The target is a methyltransferase small domain-containing protein from Faecalibaculum; the sequence shown may be one domain of it.

Target sequence: MTESGLEKKTGPEMEAEKPLRQDWFLDPDRRIWQQPDHFRFNTDTALLAKFMVIRPGETVIDIGTNNGVLLVYADDSHPAFMTGIELLHEPAQVARLNLSVCRSPWEILEQPVQQVMDRKADVVISNPPYFSLRATDRKTPLTLRQQGRAEFHLTLGELCEAASRFLNDGGRFYLVHRPDRLQEILTVLEKHHLIVKRLQLVYDRRDSLCKSLLVEARKNGRTGGLVMEPPLWIGVAAGDGNEERSGDSGCRLGEPDTLAV

Starting nanobody, numbered sequentially from its first residue: EVQLVESGGGLVQPGGSLRLSCAASGSISNFELMAWYRQAPGKGRELVAGILSSGNIVYADSVKGRFTISRDNAKNTLYLQMNSLRPEDTAVYYCAFISSGSRSGRNERYWGQGTLVTVSS

Co-folded model of the target and the binder:
Amino acid sequence: MTESGLEKKTGPEMEAEKPLRQDWFLDPDRRIWQQPDHFRFNTDTALLAKFMVIRPGETVIDIGTNNGVLLVYADDSHPAFMTGIELLHEPAQVARLNLSVCRSPWEILEQPVQQVMDRKADVVISNPPYFSLRATDRKTPLTLRQQGRAEFHLTLGELCEAASRFLNDGGRFYLVHRPDRLQEILTVLEKHHLIVKRLQLVYDRRDSLCKSLLVEARKNGRTGGLVMEPPLWIGVAAGDGNEERSGDSGCRLGEPDTLAV
Amino acid sequence: EVQLVESGGGLVQPGGSLRLSCAASGSISNFELMAWYRQAPGKGRELVAGILSSGNIVYADSVKGRFTISRDNAKNTLYLQMNSLRPEDTAVYYCAFISSGSRSGRNERYWGQGTLVTVSS
């Protein structure tokens, strides 16, 4: 258990959670508060951030924003407005902390994505959990970490329905997901009028299986013209997963020796 | 509506101390974040310290161990005790209050007017 630098006498009388810590995300000057006991951004988060394209003046919705890191990253592109949707209160509080220094206007909605009916955007992004807990039933309450990693709130179909509902015509949906779900992903996207236009396969090494799938889909896009981006080969990034490092915590992609873009 | 007024800034030598106060008028019972930010000349505004509604307290790495944030609910006041001040702490310090983003509302950010802290020998 890592000792926190937080002031002891100002702490709450609540059950001891680890203190929030600040980790940088793809740039030493982009520092993001995270709760070590909650879901934390990882390599897929960083891959999605670099893959997505947001232009000045566009509006953005992040479905399942968690600690808001993708919206903080999006702020560098000067969007007109940013909306984060996060069901869980504690991650949403951390998102507000992280977004507090952003230049663009923003909001965090603490509600089920299915209940958000009156928002539109030019870009929708999501880094969804890789597994579903819908079949787990209600015998045991999920930990906050499990809740942040689980699809118990959304199936892929529900995610795509929401993304399609939020998008203006011609808008773009950005998603990172498991490559072994590729057929389902393409089918569900098309069912919801989200036509894949860019796809990128990510590998740890040249001889490894595909690790991650990056997708850009366009609402009501014409079929055909799919761009298969050059594959990415990445090394092990610091700060991916559950490790903590004294004095140098961050998330990098391919520095200095791995990313072929 | 909430109005925030900072006080306690001034000129201090390196190694010195200052205590900033932020008096709030109006209700603060639904805040998500009460915080101090600072902005040095030619730089962006950065978070210095904050109290989340959960009770969690955060500090920027550059001020950990030197600054202490606290609040006095009876006086409706947020404080920042700044010890072991350095020239790089020179900035305008702002008190900020962010209300919750409920289903019917949006996050509202309330800012004070700022108080200047100058640390120079």
């Amino acid at each position: 258990m890592t000792e926190s630098g937080l002031e002891k006498k100002t702490g709450p009388e609540m059950e001891a959670e680890k203190p929030l810590r600040q980790d940088w995300f793809l740039d030493p000057d982009r520092r993001i508060w995270q709760q070590p006991d909650h879901f934390r951004f990882n390599t897929d988060t960083a891959l999605l951030a670099k893959f997505m394209v947001i232009r000045p003046g566009e509006t953005v919705i992040d479905i399942g924003t968690n600690n808001g890191v993708l919206l903080v990253y999006a702020d560098d592109s000067h969007p007109a407005f940013m909306t984060g949707i996060e069901l869980l209160h504690e991650p949403a509080q951390v998102a507000r902390l992280n977004l507090s220094v952003c230049r663009s206007p923003w909001e965090i909605l603490e509600q089920p994505v299915q209940q958000v009916m009156d928002r539109k955007a030019d870009v929708v992004i999501s880094n969804p959990p890789y597994f579903s807990l819908r079949a787990t039933d209600r015998k045991t309450p999920l930990t906050l970490r499990q809740q942040g990693r689980a699809e118990f709130h959304l199936t892929l179909g529900e995610l795509c329905e929401a993304a399609s509902r939020f998008l203006n015509d011609g808008g773009r949906f950005y998603l990172v997901h498991r490559p072994d779900r590729l057929q389902e992903i393409l089918t569900v996207l098309e069912k919801h009028h989200l036509i894949v236009k860019r796809l990128q396969l990510v590998y740890d090494r040249r001889d490894s299986l595909c690790k991650s799938l990056l997708v850009e889909a366009r609402k009501n896009g014409r079929t055909g013209g799919l761009v298969m981006e050059p594959p990415l080969w990445i090394g092990v990034a610091a700060g991916d997963g559950n490790e903590e490092r004294s004095g140098d915590s961050g998330c990098r992609l391919g520095e200095p020796d791995t990313l072929a873009v | 509506e909430v109005q925030l007024v900072e006080s306690g800034g001034g000129l201090v030598q390196p190694g010195g101390s200052l205590r900033l106060s932020c008096a709030a008028s109006g209700s603060i019972s639904n805040f998500e974040l009460m915080a101090w930010y600072r902005q040095a000349p030619g730089k962006g505004r950065e978070l210095v310290a904050g109290i989340l509604s959960s009770g969690n307290i955060v500090y920027a790495d550059s001020v950990k161990g030197r600054f202490t944030i606290s609040r006095d609910n009876a006086k409706n006041t947020l404080y920042l005790q700044m010890n072991s001040l350095r020239p790089e702490d020179t900035a305008v310090y702002y008190c900020a209050f962010i209300s919750s983003g409920s289903r019917s509302g949006r996050n509202e950010r309330y800012w004070g007017q700022g108080t200047l802290v100058t640390v120079s020998s």

Structures and outcomes here are both computed: each verdict condenses how a structure prediction model sees the interface, and none is a laboratory measurement.

## Asn56 to Ala

This swap in CDR2 of the starting nanobody is predicted to be beneficial, and the mutant becomes the template. Asn56 only just reaches the target's Glu17, and Ala56 makes no steady contact at all. Elsewhere, the binder's Asn107 loses its hydrogen bond to target Arg96. The likely reading is that a polar side chain earns little at position 56, so trimming it costs little. That accounts for tolerance; the contacts do not show where the gain comes from.

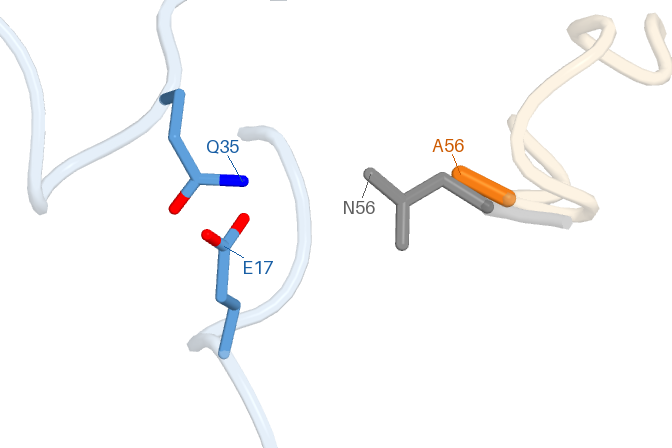
Asn56 to Ala in the binder, with the old side chain in gray, the new one in orange and target residues Glu17 and Gln35 in blue. The close-ups each come from a single predicted structure, whose polar contacts are dashed; a bond that most other predictions lack is treated as absent in the text.

## Asn30 to Ser, Val58 to Gly and Ile98 to Phe

Three swaps arrive together, in CDR1, CDR2 and CDR3 respectively. The combination is favored by the calculation and is carried forward as the template.

Residue 30 touches nothing on the target before or after. Val58 packs against target Leu20, Trp33 and Leu97, whereas Gly58 only grazes Leu20 and Trp33. Ile98 rests on Ser100 and Trp106; Phe98 keeps only Ser100. The binder also shifts on the surface. Glu32 gives up its salt bridge and packing with Arg96, while Ile57 gains a backbone-to-backbone hydrogen bond with Leu20, the backbone of Asp61 gains one to Gln22, and Asn107 regains its bond to Arg96.

A plausible inference is that losing the bulk of Val58 makes room for the new backbone contacts. Still, no single swap can be credited from this mutant alone.

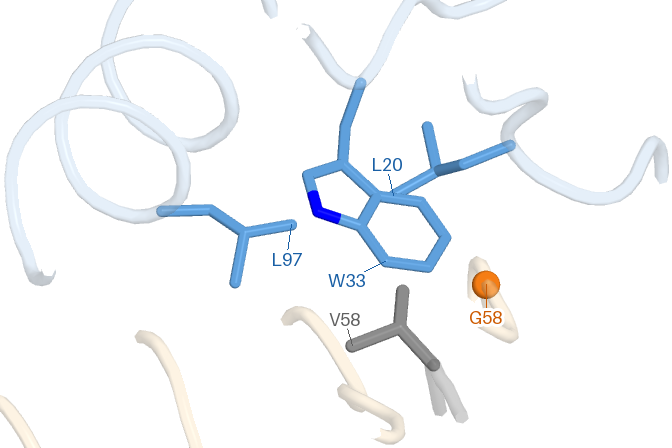
Val58 to Gly in the binder, beside target residues Leu20, Trp33 and Leu97.

## Leu52 to Thr

Predicted affinity is lower for this CDR2 swap, so the template stays as it was. Leu52 packs against target Leu20 and Gln93. Thr52 keeps Gln93 but loses Leu20, even though the binder's Ala56 now reaches Leu20 instead. Thr is smaller and more polar than Leu, so it probably makes a poorer partner for the greasy Leu20, and the contact from Ala56 does not seem to make up for it.

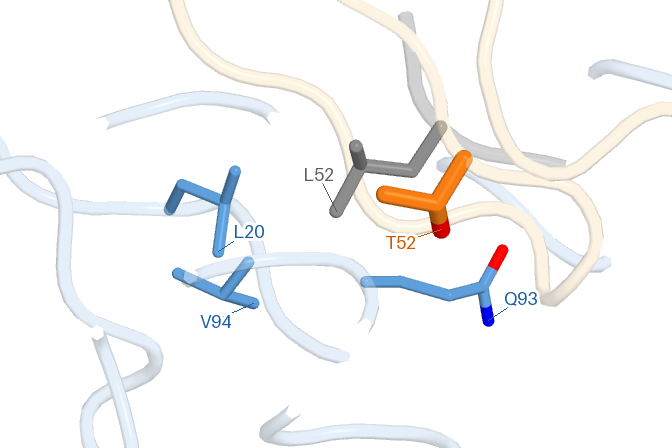
Leu52 to Thr in the binder, with target residues Leu20, Gln93 and Val94.

## Leu52 to Phe

At the same position, an aromatic ring is strongly disfavored by the calculation, and the template is unchanged. Leu52 sits against Leu20 and Gln93 as before. With Phe52 the model does not settle on a reliable placement of the binder, so no new contacts can be read. Phe is as water-shy as Leu but bulkier, which suggests that size, not polarity, is the problem here.

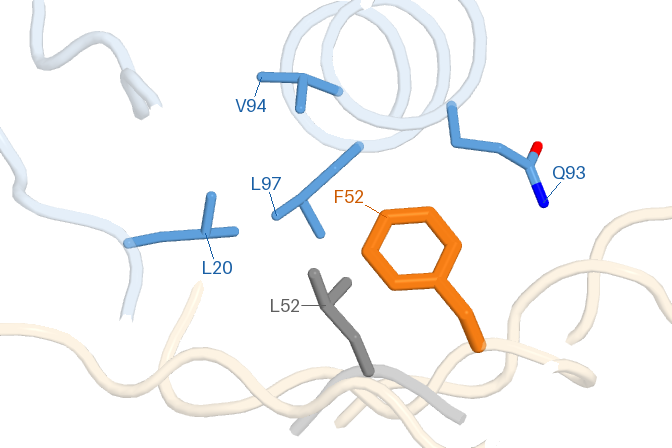
Leu52 to Phe in the binder, with target residues Leu20, Gln93, Val94 and Leu97.

## Gly58 to Ile

Putting a branched hydrophobic side chain back at position 58 is predicted to be strongly deleterious, and the template is kept. Gly58 lightly touches target Leu20 and Trp33. For the Ile58 mutant the model offers no dependable binding arrangement, so its contacts remain unknown. Ile might look suited to such greasy neighbors, and the starting nanobody does carry the similar Val58, but in a different pose. In the current one, a larger side chain probably has too little space.

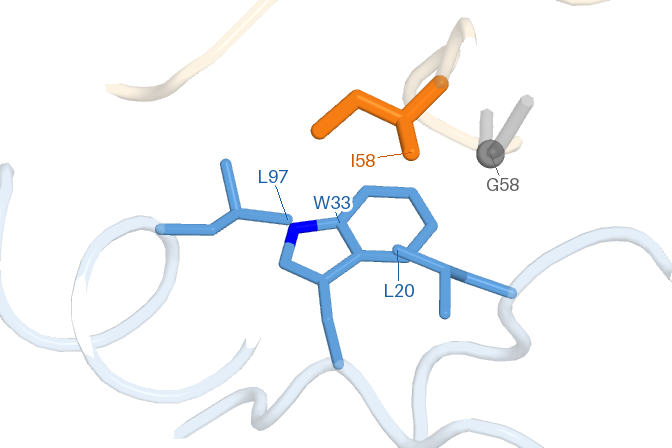
Gly58 to Ile in the binder, near target residues Leu20, Trp33 and Leu97.

## Gly58 to Met

Met58 replaces the same glycine with a long, unbranched and flexible side chain. The complex is predicted to be heavily destabilized, and the template does not change. Again the light touches on Leu20 and Trp33 give way to a model without a trustworthy pose. Since Met bends more easily than Ile, flexibility does not appear to rescue bulk at this position.

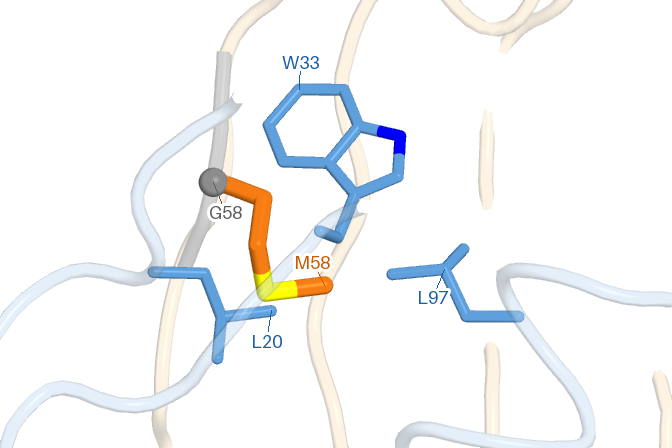
Gly58 to Met in the binder, with the mutant laid onto the template's pose near target residues Leu20, Trp33 and Leu97.

## Arg106 to Tyr

This CDR3 swap is predicted to be neutral, and the template stays in place. Arg106 packs against the target's Phe81, and so does Tyr106, although the binder's overall pose moves. Both side chains are large enough to cover an aromatic neighbor, which may be why exchanging a positive charge for a ring makes so little difference.

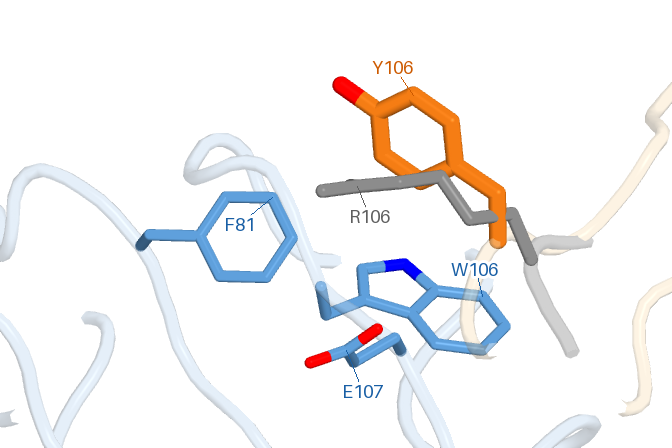
Arg106 to Tyr in the binder, with target residues Phe81, Trp106 and Glu107.

## Glu108 to Asp

Predicted affinity is higher with Asp108 in CDR3, and this mutant becomes the new template. Neither the old side chain nor the new one has a steady contact with the target. The swap preserves the negative charge and shortens the side chain by one carbon. An effect within the loop itself is possible, but the contacts do not explain the improvement.

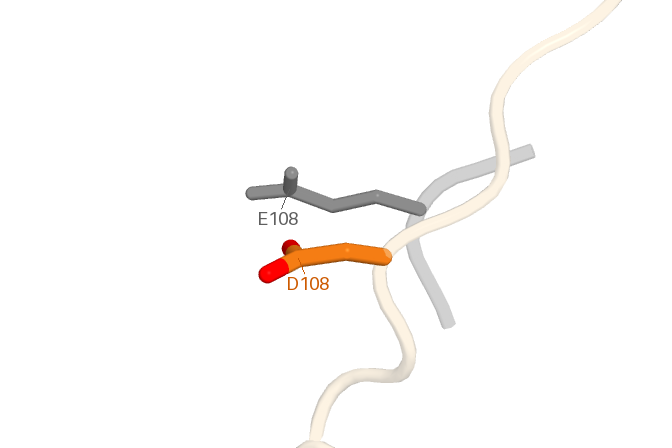
Glu108 to Asp in the binder, where no target residue is close enough to be drawn.

## Ser54 to Asp

The calculation disfavors this CDR2 swap, and the template remains. Ser54 packs against the target's Glu17. Asp54 leaves that contact and only brushes Lys18 and Glu90. Lys18 could welcome a negative charge, but Glu17 and Glu90 are acidic, so repulsion probably offsets any benefit.

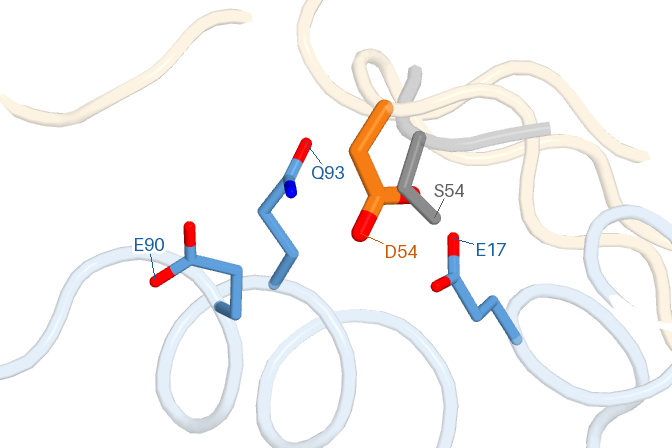
Ser54 to Asp in the binder, with target residues Glu17, Glu90 and Gln93.

## Ser54 to Gly

Removing the side chain at position 54 is also predicted to be deleterious, leaving the template as it was. Where Ser54 packs on Glu17, Gly54 merely grazes it. Farther away, the binder's Phe98 loses its packing on target Trp106. The simplest inference is that Ser54's small side chain does useful work that glycine cannot replace, though the change at Phe98 may contribute too.

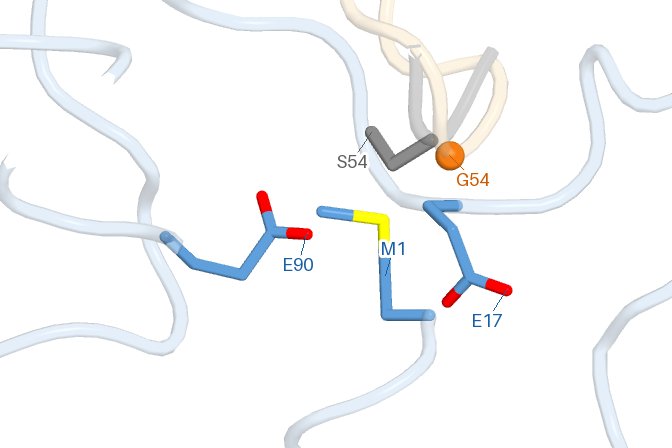
Ser54 to Gly in the binder, with target residues Met1, Glu17 and Glu90.

## Glu32 to Phe

In CDR1, this swap is predicted to destabilize the complex severely, so the template is retained. Glu32 hydrogen-bonds to target His89 and Gln93 and packs against both. Phe32 stacks up contacts of another kind, packing on Gln93 and Arg96, but forms no hydrogen bonds. A phenyl ring cannot replace the polar, charged end of Glu, and the extra packing apparently does not compensate.

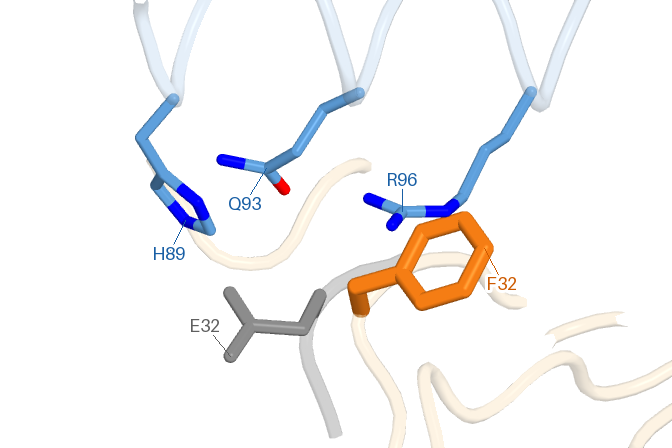
Glu32 to Phe in the binder, with target residues His89, Gln93 and Arg96.

## Leu33 to Ile

Next door in CDR1, Ile33 is predicted to stabilize the complex, and the mutant takes over as the template. Leu33 packs on target Leu97; Ile33 packs on Arg96 instead. Around it, the backbone of Glu32 gains a hydrogen bond to Gln93, Ser54 comes to rest on Glu90, and Ala56 packs on Leu20. Glu32 does lose its packing on Gln93. Leu and Ile are equally sized and both hydrophobic, so the difference probably lies in their shape, with the new neighboring contacts a likely part of the benefit.

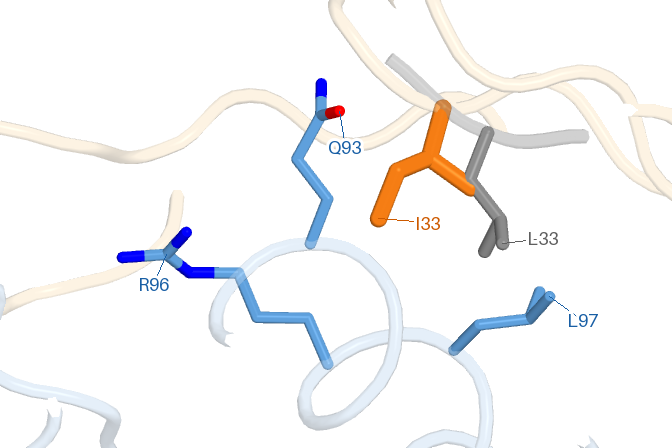
Leu33 to Ile in the binder, with target residues Gln93, Arg96 and Leu97.

## Ser102 to Thr

This CDR3 swap leaves predicted affinity essentially unchanged, and the template is not replaced. Neither Ser102 nor Thr102 steadily touches the target. Even so, Glu32 loses its hydrogen bonds to His89 and Gln93, including the one from its backbone. Losses of that kind would normally suggest a weaker complex, so the contacts do not explain the flat result. The added methyl group is a small change at a position away from the target.

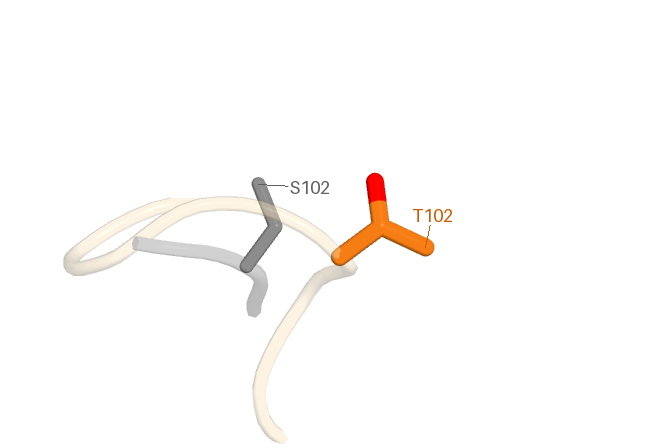
Ser102 to Thr in the binder, where no target residue is close enough to be drawn.

## Arg103 to Trp

Trp103 in CDR3 is predicted to be neutral overall, and the template holds. Arg103 barely reaches target Gln111, whereas Trp103 packs on Arg96, Ser100 and Trp106. But the pose shifts: Asn107 loses both its hydrogen bond and its packing with Arg96, and Arg109 comes away from Trp106. The broad aromatic side chain seems to win new contacts at the expense of existing ones, a trade that would fit the unchanged prediction.

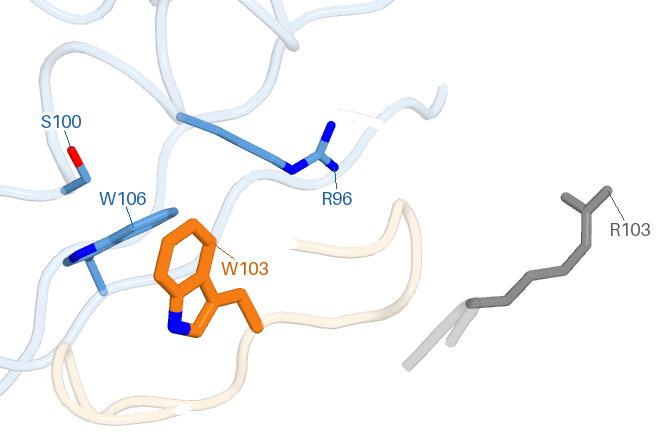
Arg103 to Trp in the binder, with the old binder laid onto the new pose near target residues Arg96, Ser100 and Trp106.

## Gly58 to Ser, Tyr59 to Met and Arg109 to Asp

This mutant combines two CDR2 swaps with one in CDR3. Predicted affinity is far lower, and the template stands.

Ser58 packs on target Leu20 and Trp33, which Gly58 only grazes. Tyr59 lightly touches Gln22 and Trp33; Met59 keeps just the touch on Trp33. Arg109 packs on Trp106, but Asp109 makes no steady contact. With the pose shifted, Arg19 forms a salt bridge with target Glu13 and Ser70 hydrogen-bonds to it, while Arg103 lies near the like-charged Arg119. Asp61 loses its packing on Gln22, and Asn107 loses its hydrogen bond and packing with Arg96.

Asp109 is shorter than Arg and opposite in charge, so its lost packing may contribute, but the three effects cannot be separated.

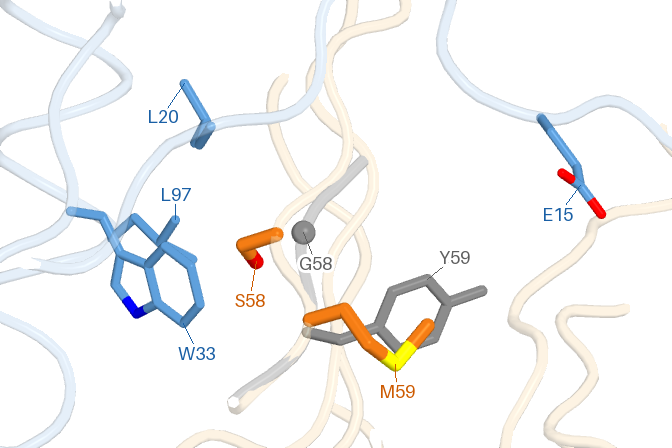
Gly58 to Ser and Tyr59 to Met in the binder, with target residues Glu15, Leu20, Trp33 and Leu97.

## The best design

The best design is the Leu33 to Ile mutant. It carries Ser30, Ile33, Ala56, Gly58, Phe98 and Asp108, and its predicted affinity is far higher than that of the starting nanobody.

Final nanobody sequence: EVQLVESGGGLVQPGGSLRLSCAASGSISSFEIMAWYRQAPGKGRELVAGILSSGAIGYADSVKGRFTISRDNAKNTLYLQMNSLRPEDTAVYYCAFFSSGSRSGRNDRYWGQGTLVTVSS

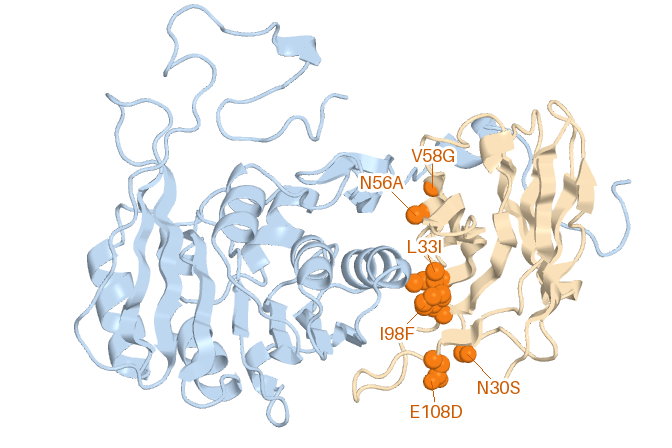
The whole final complex, with the target in pale blue, the binder in pale orange and the side chains that differ from the start as orange spheres.

## What this target wants from a binder

The predictions favor a compact CDR2 against the target's Leu20. Position 52 wants a medium-sized hydrophobic side chain: Leu does better than the more polar Thr or the bulkier Phe. Position 58 favors Gly in the later pose; Ile and Met are best avoided, while Ser is unresolved because it was tested only in company. Small residues also suit positions 54 and 56: Ser over Asp or Gly at 54, and Ala over Asn at 56. In the final model, the backbone of Ile57 bonds with Lys18 and Leu20, and that of Asp61 with Gln22, so bulk that could disturb this edge is a risk.

In CDR1, position 32 favors Glu, which can hydrogen-bond to His89 and Gln93, over Phe. Those bonds are not the whole story, since the Ser102 to Thr mutant loses them without a predicted penalty. Position 33 favors Ile over Leu.

In CDR3, Phe98 and Arg109 pack on Trp106 and Asn107 bonds to Arg96. Phe98 came in with other swaps, and Asp109 failed in the calculation only as part of a group, so advice on either is tentative. Positions 102, 103 and 106 tolerate the swaps tried. Asp is favored over Glu at 108, for reasons the contacts leave open.